# Substitutions in a Minibinder Against a PIN Family Toxin

The target was the PIN family toxin component of a toxin-antitoxin system from Derxia.

Target sequence: MSAAPPRLVLDTNVWLDLFVFADARCAAIAAALAEGRVQVPISRRCLDELRAVVDYPKWDGLIADRPAVVARVAAATELVEVAPDPSLPRCRDRDDQKFIELAVASGARWLVSKDKAVLKLARRLRQRGCEVLRPEQWPGTDGPPA

Starting binder sequence: QSLEEELAAFFIFYFNQAALFLRIYRKIKNKGDGKEREEALKVLKRIFKSFVKEFKAALKRAAKKAKKKKKR

The two are predicted to dock like this:
Amino acid sequence: MSAAPPRLVLDTNVWLDLFVFADARCAAIAAALAEGRVQVPISRRCLDELRAVVDYPKWDGLIADRPAVVARVAAATELVEVAPDPSLPRCRDRDDQKFIELAVASGARWLVSKDKAVLKLARRLRQRGCEVLRPEQWPGTDGPPA
Amino acid sequence: QSLEEELAAFFIFYFNQAALFLRIYRKIKNKGDGKEREEALKVLKRIFKSFVKEFKAALKRAAKKAKKKKKR
Repeated sequence: MSAAPPRLVLDTNVWLDLFVFADARCAAIAAALAEGRVQVPISRRCLDELRAVVDYPKWDGLIADRPAVVARVAAATELVEVAPDPSLPRCRDRDDQKFIELAVASGARWLVSKDKAVLKLARRLRQRGCEVLRPEQWPGTDGPPA
Repeated sequence: QSLEEELAAFFIFYFNQAALFLRIYRKIKNKGDGKEREEALKVLKRIFKSFVKEFKAALKRAAKKAKKKKKR
């Protein structure tokens, strides 16, 4: 019986890069999603953030169907319940704390982010079994053991 | 950037998204209960129609770029 695919958590901006902006730095992640090589948990709070972010006026003319972007992410992910955990490393950007909580609670092997405040927690999250990486640094599921 | 490189990037981007839709469809099709499966298929159809509109618009923009490059 094969093992379940490892878990990958993406911050909101990485979702936009994947589904809206075709950012080449996310190409390995896009392929892994398409091939089913990862499971992608998401919390209600993270999905609610995406819902708010796609409605920003700065996306006028760039996102034609904002609810469809949210529905696409929801269809590609598995909703998980996440409670606040005061024992976790604190992100300087309080809005990003929900991604730290999600990654640890879901047992994610990776948290992919472009946010410096999240990336600064890499050492502390590694102690919990979670690698924090930029999209272009994601090694894929078939790479050699770190 | 050459026209060939731009077209390749365009198709790779949309191919990965189309393959993800197919994977989601197969996952839903293999569910054992009819009600939950029907609801999930309705959602998938909705987002796939939106994807098709996006793809058509993007294809039209790419075709215009190709004609512009040929005209010099």

All structures and binding effects described here came from computation, and none was measured.

## 1. E54L

The first mutant replaced acidic Glu54, in binder helix 2, with leucine. The starting design, which served as the baseline, had no reliable pose from which to read contacts. Owing to E54L, the predicted complex weakened. The mutant's pose was also uncertain, leaving the cause unknown.

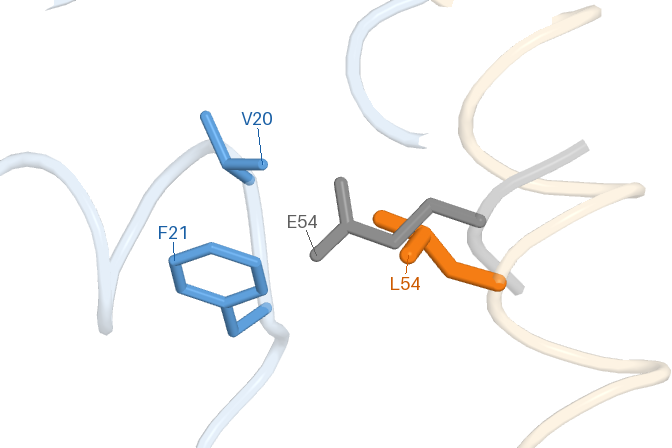
E54L near target Val20 and Phe21, with the old binder laid onto the new pose (old side chain gray, new orange, target residues blue). These views use one predicted model apiece and draw its polar contacts as dashes; the description keeps to bonds found in a majority of the models.

## 2. F13A + F21L + R46K + E54K

This mutant removed two aromatic rings from helix 1, exchanged one basic residue for another in helix 2, and reversed the charge at position 54. The binder ended up binding worse in the model. Without a dependable pose, no single substitution could be blamed.

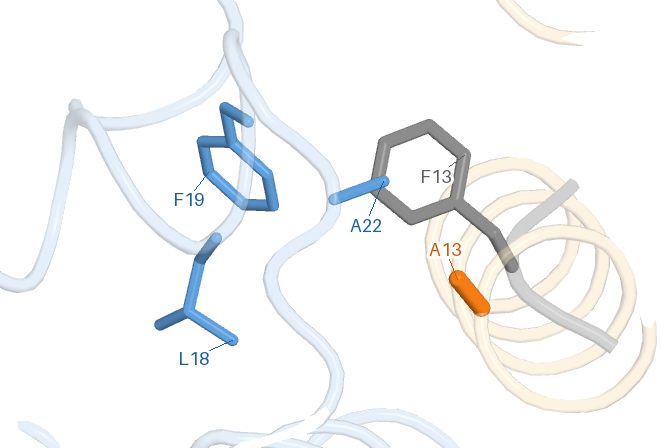
F13A beside target Leu18, Phe19 and Ala22.

## 3. F13I + Q17N

In helix 1, Phe13 became a branched aliphatic residue and Gln17 a shorter amide. Per the model, the pair probably lowered affinity. Placement on the target remained unresolved.

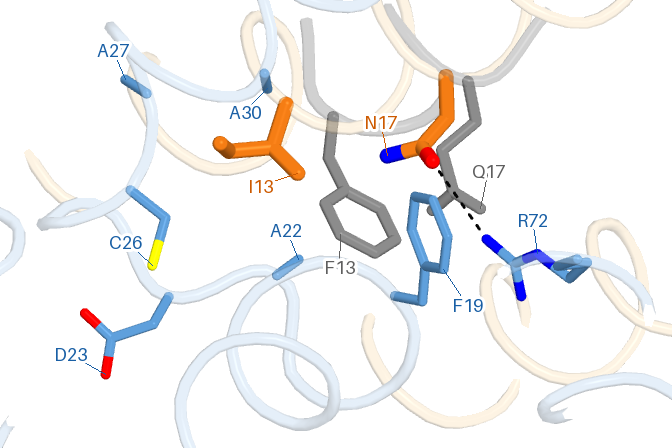
F13I + Q17N with target Phe19, Ala22, Ala27 and Arg72.

## 4. I24L

Ile24 in helix 1 was exchanged for its isomer, leucine. The predicted interaction lost strength against the baseline. Neither design had trustworthy contacts to explain why, and the starting sequence was retained.

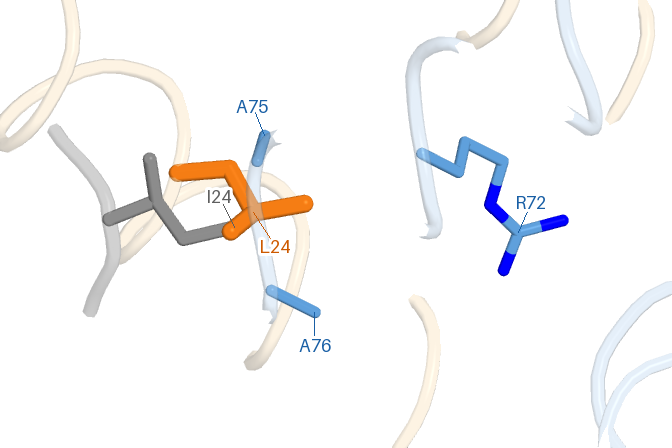
I24L near target Arg72, Ala75 and Ala76.

## 5. F51M

Phe51 in helix 2, whose contacts were likewise unknown, became methionine. Compared with the baseline, F51M was predicted to enhance affinity. A credible pose emerged, with Met51 resting against target Arg72. A flexible chain may have fitted along the arginine more easily than a rigid ring. This mutant became the baseline.

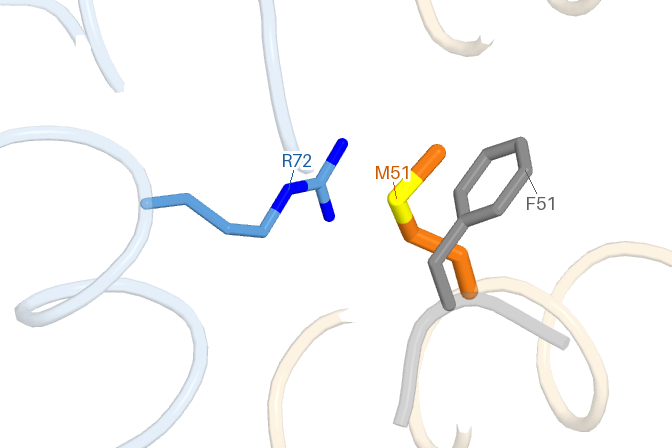
F51M beside target Arg72.

## 6. N16A

Binder Asn16, which lay against Ala30, Ala31 and Ala34 of a target helix, was trimmed to alanine. The resulting complex was likely far looser than the baseline, and its pose became uncertain. Alanine was perhaps too short to cover this shallow patch.

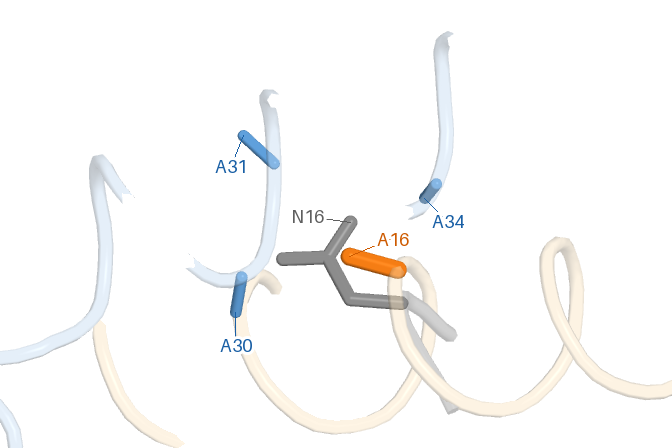
N16A with target Ala30, Ala31 and Ala34.

## 7. Q17F + K53I

Two polar binder residues became hydrophobic. Gln17 had touched target Phe19 and hydrogen-bonded to Arg72, while Lys53 had only grazed Ala64. Owing to the pair, the modelled complex weakened greatly, and no reliable pose remained. Phenylalanine could not have supplied the amide's hydrogen bond, although its effect was not separated from that of K53I.

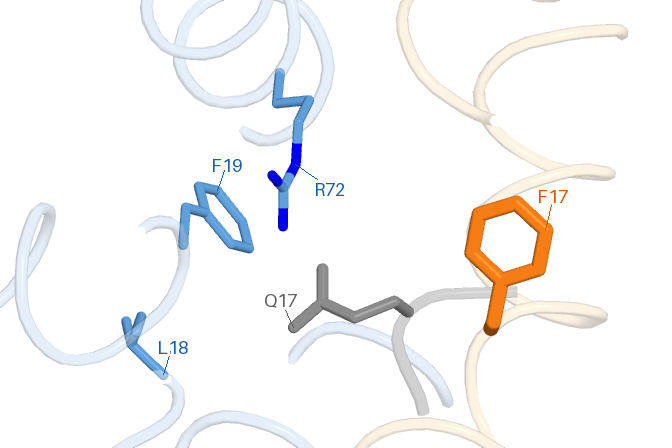
Q17F with target Leu18, Phe19 and Arg72.

## 8. F13V + E54D

Both substitutions shortened a binder side chain. Phe13 had contacted target Leu18 and Ala22, and Glu54 had formed a salt bridge with Arg72. As for this mutant, it was predicted to bind far better, and it became the baseline.

Val13 sat against target Ala22 and Ala27, while Asp54 kept the salt bridge. Binder Ala9 and Phe10 reached target Ala24 and Ala22, respectively, and Gln17 bonded to the Phe19 backbone. Binder Arg23 and Arg46 lost some packing. The smaller side chains may together have let helix 1 settle against the target's Ala22 loop.

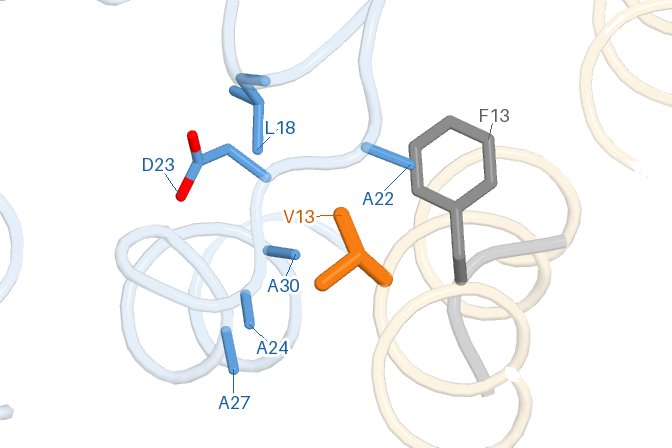
F13V among target Leu18, Ala22, Ala24 and Ala27.

## 9. V13N

Binder Val13, nestled against target Ala22 and Ala27, became polar asparagine. Per the model, this probably lowered affinity sharply. Yet Asn13 kept that packing and added hydrogen bonds to the backbone of target Ala22 and Asp23. Those bonds may not have repaid the cost of stripping water from an amide among alanines.

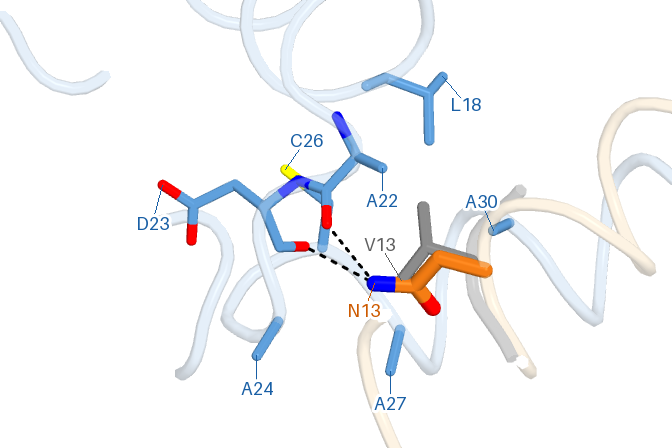
V13N with target Ala22, Asp23 and Ala27.

## 10. A18V + I24L + V52L + D54E

Binder Ala18 and Val52 had no lasting target contacts, Ile24 brushed target Ala75 and Ala76, and Asp54 paired with Arg72. The interaction made by this mutant was computed to lose strength against the baseline.

Val18 and Leu52 still made no steady contact, Leu24 packed against target Ala75, and Glu54 preserved the salt bridge. Binder Gln17 gained a bond to the Leu18 backbone, while Ala9 left target Ala24. These modest shifts offered no clear explanation.

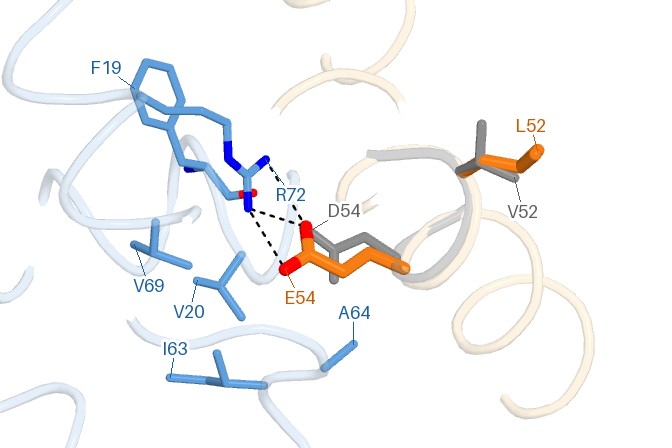
D54E + V52L near target Phe19, Val20, Ala64 and Arg72.

## 11. D54M

Binder Asp54, the salt-bridge partner of target Arg72, became uncharged methionine. Compared with the baseline, D54M was predicted to reduce affinity greatly.

Met54 lay against target Phe19, Val20 and Ala22, but the bridge was gone, and binder Ala9, Phe10 and Asn16 each lost packing. Hydrophobic contact apparently could not replace the charge pair, in keeping with the earlier E54L result.

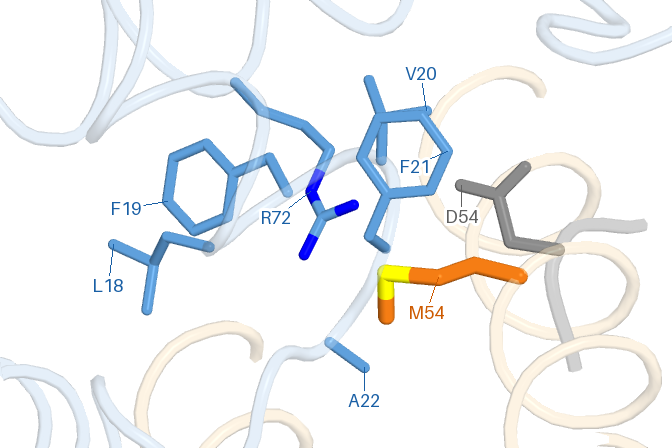
D54M with target Phe19, Val20, Ala22 and Arg72.

## 12. Y14D + L20F + K53H + D54R

In binder helix 1, Tyr14 had skimmed target Ala22, and Leu20 had contacted Phe19 and Leu33. In helix 2, Lys53 had touched target Ala64, and Asp54 had paired with Arg72. The mutant complex was likely much looser than the baseline and had no dependable pose. Repulsion between binder Arg54 and target Arg72 was plausible, but any of the four substitutions could have contributed.

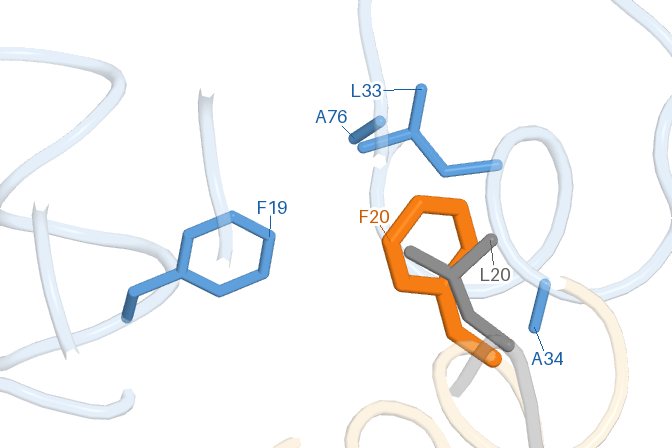
L20F near target Phe19, Leu33 and Ala34.

## 13. F21M

Binder Phe21, which packed against target Phe19 and Arg72, became methionine. Owing to F21M, the predicted complex weakened severely.

Met21 held no steady contact, and hydrogen bonds from binder Gln17 to target Phe19 and from Ser50 to Arg72 disappeared. The exchange that had helped at position 51 thus hurt here, probably because a flat ring was needed to brace these target side chains.

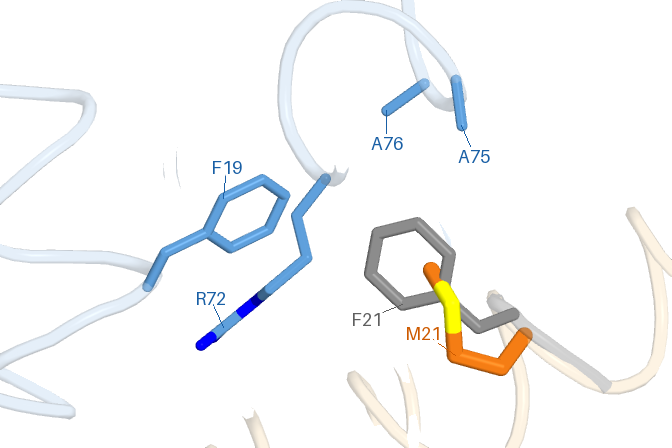
F21M beside target Phe19 and Arg72.

## 14. A58N

Ala58 in binder helix 2, which made no persistent target contact, became asparagine. The binder ended up with better predicted binding, and this mutant became the baseline.

Asn58 hydrogen-bonded to the backbone of target Val20 and touched Phe21, while binder Arg61 gained contact with Leu62. The amide evidently reached a backbone group that alanine could not engage.

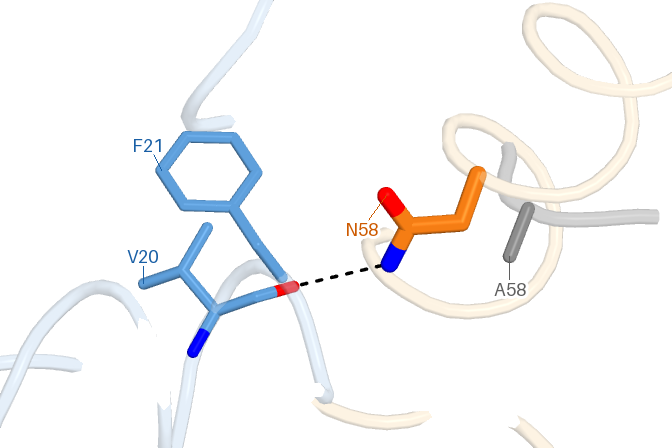
A58N with target Val20 and Phe21.

## 15. L20M + R23I + D54S + N58V

Binder Leu20 had packed against target Phe19 and Leu33, and Arg23 had bonded to the backbone of Leu33 and Ala34. Asp54 had touched target Val20 and paired with Arg72, while Asn58 had engaged Val20 and Phe21. Per the model, the four substitutions probably cut affinity steeply, and the pose became unreliable. Removing several polar anchors at once was a likely cause.

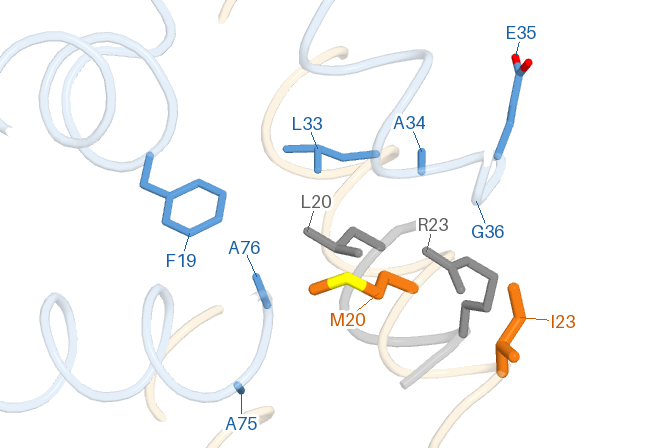
L20M + R23I near target Phe19, Leu33 and Ala34, with the mutant laid onto the earlier design's pose.

## 16. F10S + Q17N + S50A + A57K

Binder Phe10 had rested on target Ala22, and Gln17 had bonded to Arg72 and the Phe19 backbone. Ser50 had touched target Asp65 and bonded to Arg72, whereas Ala57 had no stable partner. The modelled interaction gained strength over the baseline, and all four substitutions were carried forward.

Ser10 bonded to the target's Ala22 backbone, and Asn17 to the Leu18 backbone while still touching Phe19. Ala50 made only glancing contact. Lys57 stretched along target Gly61, Leu62 and Ala64, bonding to the Gly61 backbone, and binder Asp54 added a bond to the Ala64 backbone. These gains may have outweighed the hydrogen bonds lost at Arg72. Q17N had also appeared in the unfavorable third mutant, so its own contribution remained unknown.

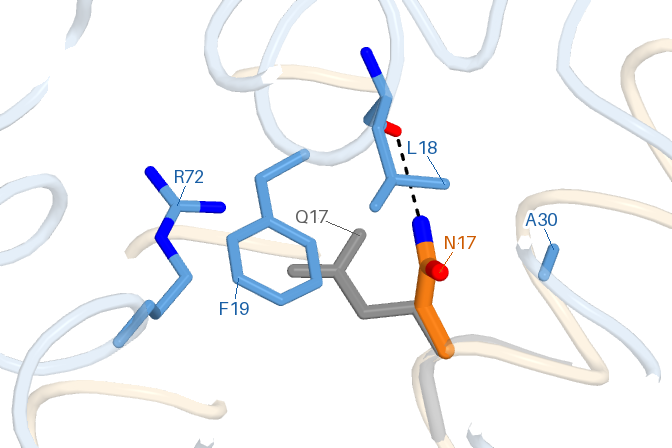
Q17N with target Leu18, Phe19 and Arg72.

## 17. I24N

Binder Ile24, now packed against target Ala75, became asparagine. Compared with the baseline, I24N was predicted to reduce affinity, and it was not kept.

Asn24 still touched target Ala75, but binder Phe21 lost its packing with Phe19 and Arg72, and Lys57 left Leu62. Since leucine had also fared worse here, isoleucine's shape, as well as its hydrophobicity, may have supported the neighboring ring.

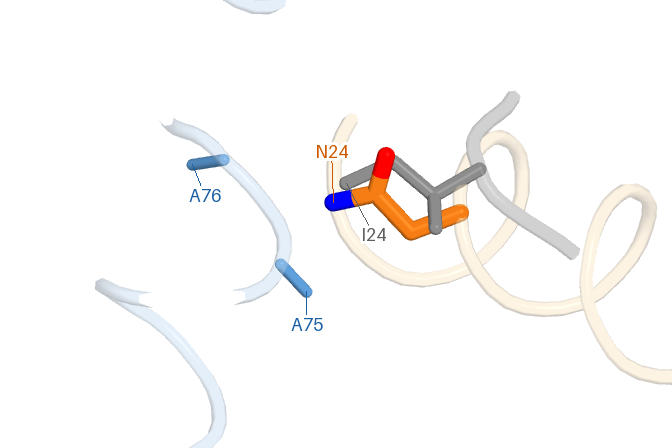
I24N near target Ala75 and Ala76.

## What the target wanted

The best design was mutant 16, carrying F10S + V13-forming F13V + Q17N + S50A + F51M + E54D + A57K + A58N. It had a well-defined modelled interface and was predicted to bind far better than the starting design.

Final binder sequence: QSLEEELAASFIVYFNNAALFLRIYRKIKNKGDGKEREEALKVLKRIFKAMVKDFKKNLKRAAKKAKKKKKR

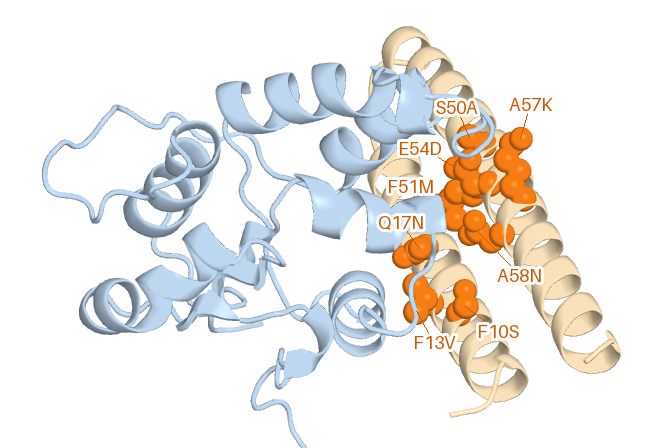
The final complex, with the target pale blue, the binder pale orange and side chains differing from the start as orange spheres.

The predictions favored a binder that surrounded target Phe19 and Arg72, with an aromatic ring at position 21, flexible methionine at 51 and an acidic residue at 54. Along helix 1, they favored compact, nonpolar valine at 13, asparagine at 16 and isoleucine at 24 against the target's alanine-rich surfaces, with Leu20 meeting target Phe19 and Leu33.

Polar binder side chains engaged the target's backbone through Ser10, Asn17, Arg23, Lys57 and Asn58, although only Asn58 was tested alone. The changes to avoid, according to the predictions, were removing the charge at 54, losing the ring at 21, trimming 16 to alanine, and placing an amide at 13 or 24, even where it added hydrogen bonds.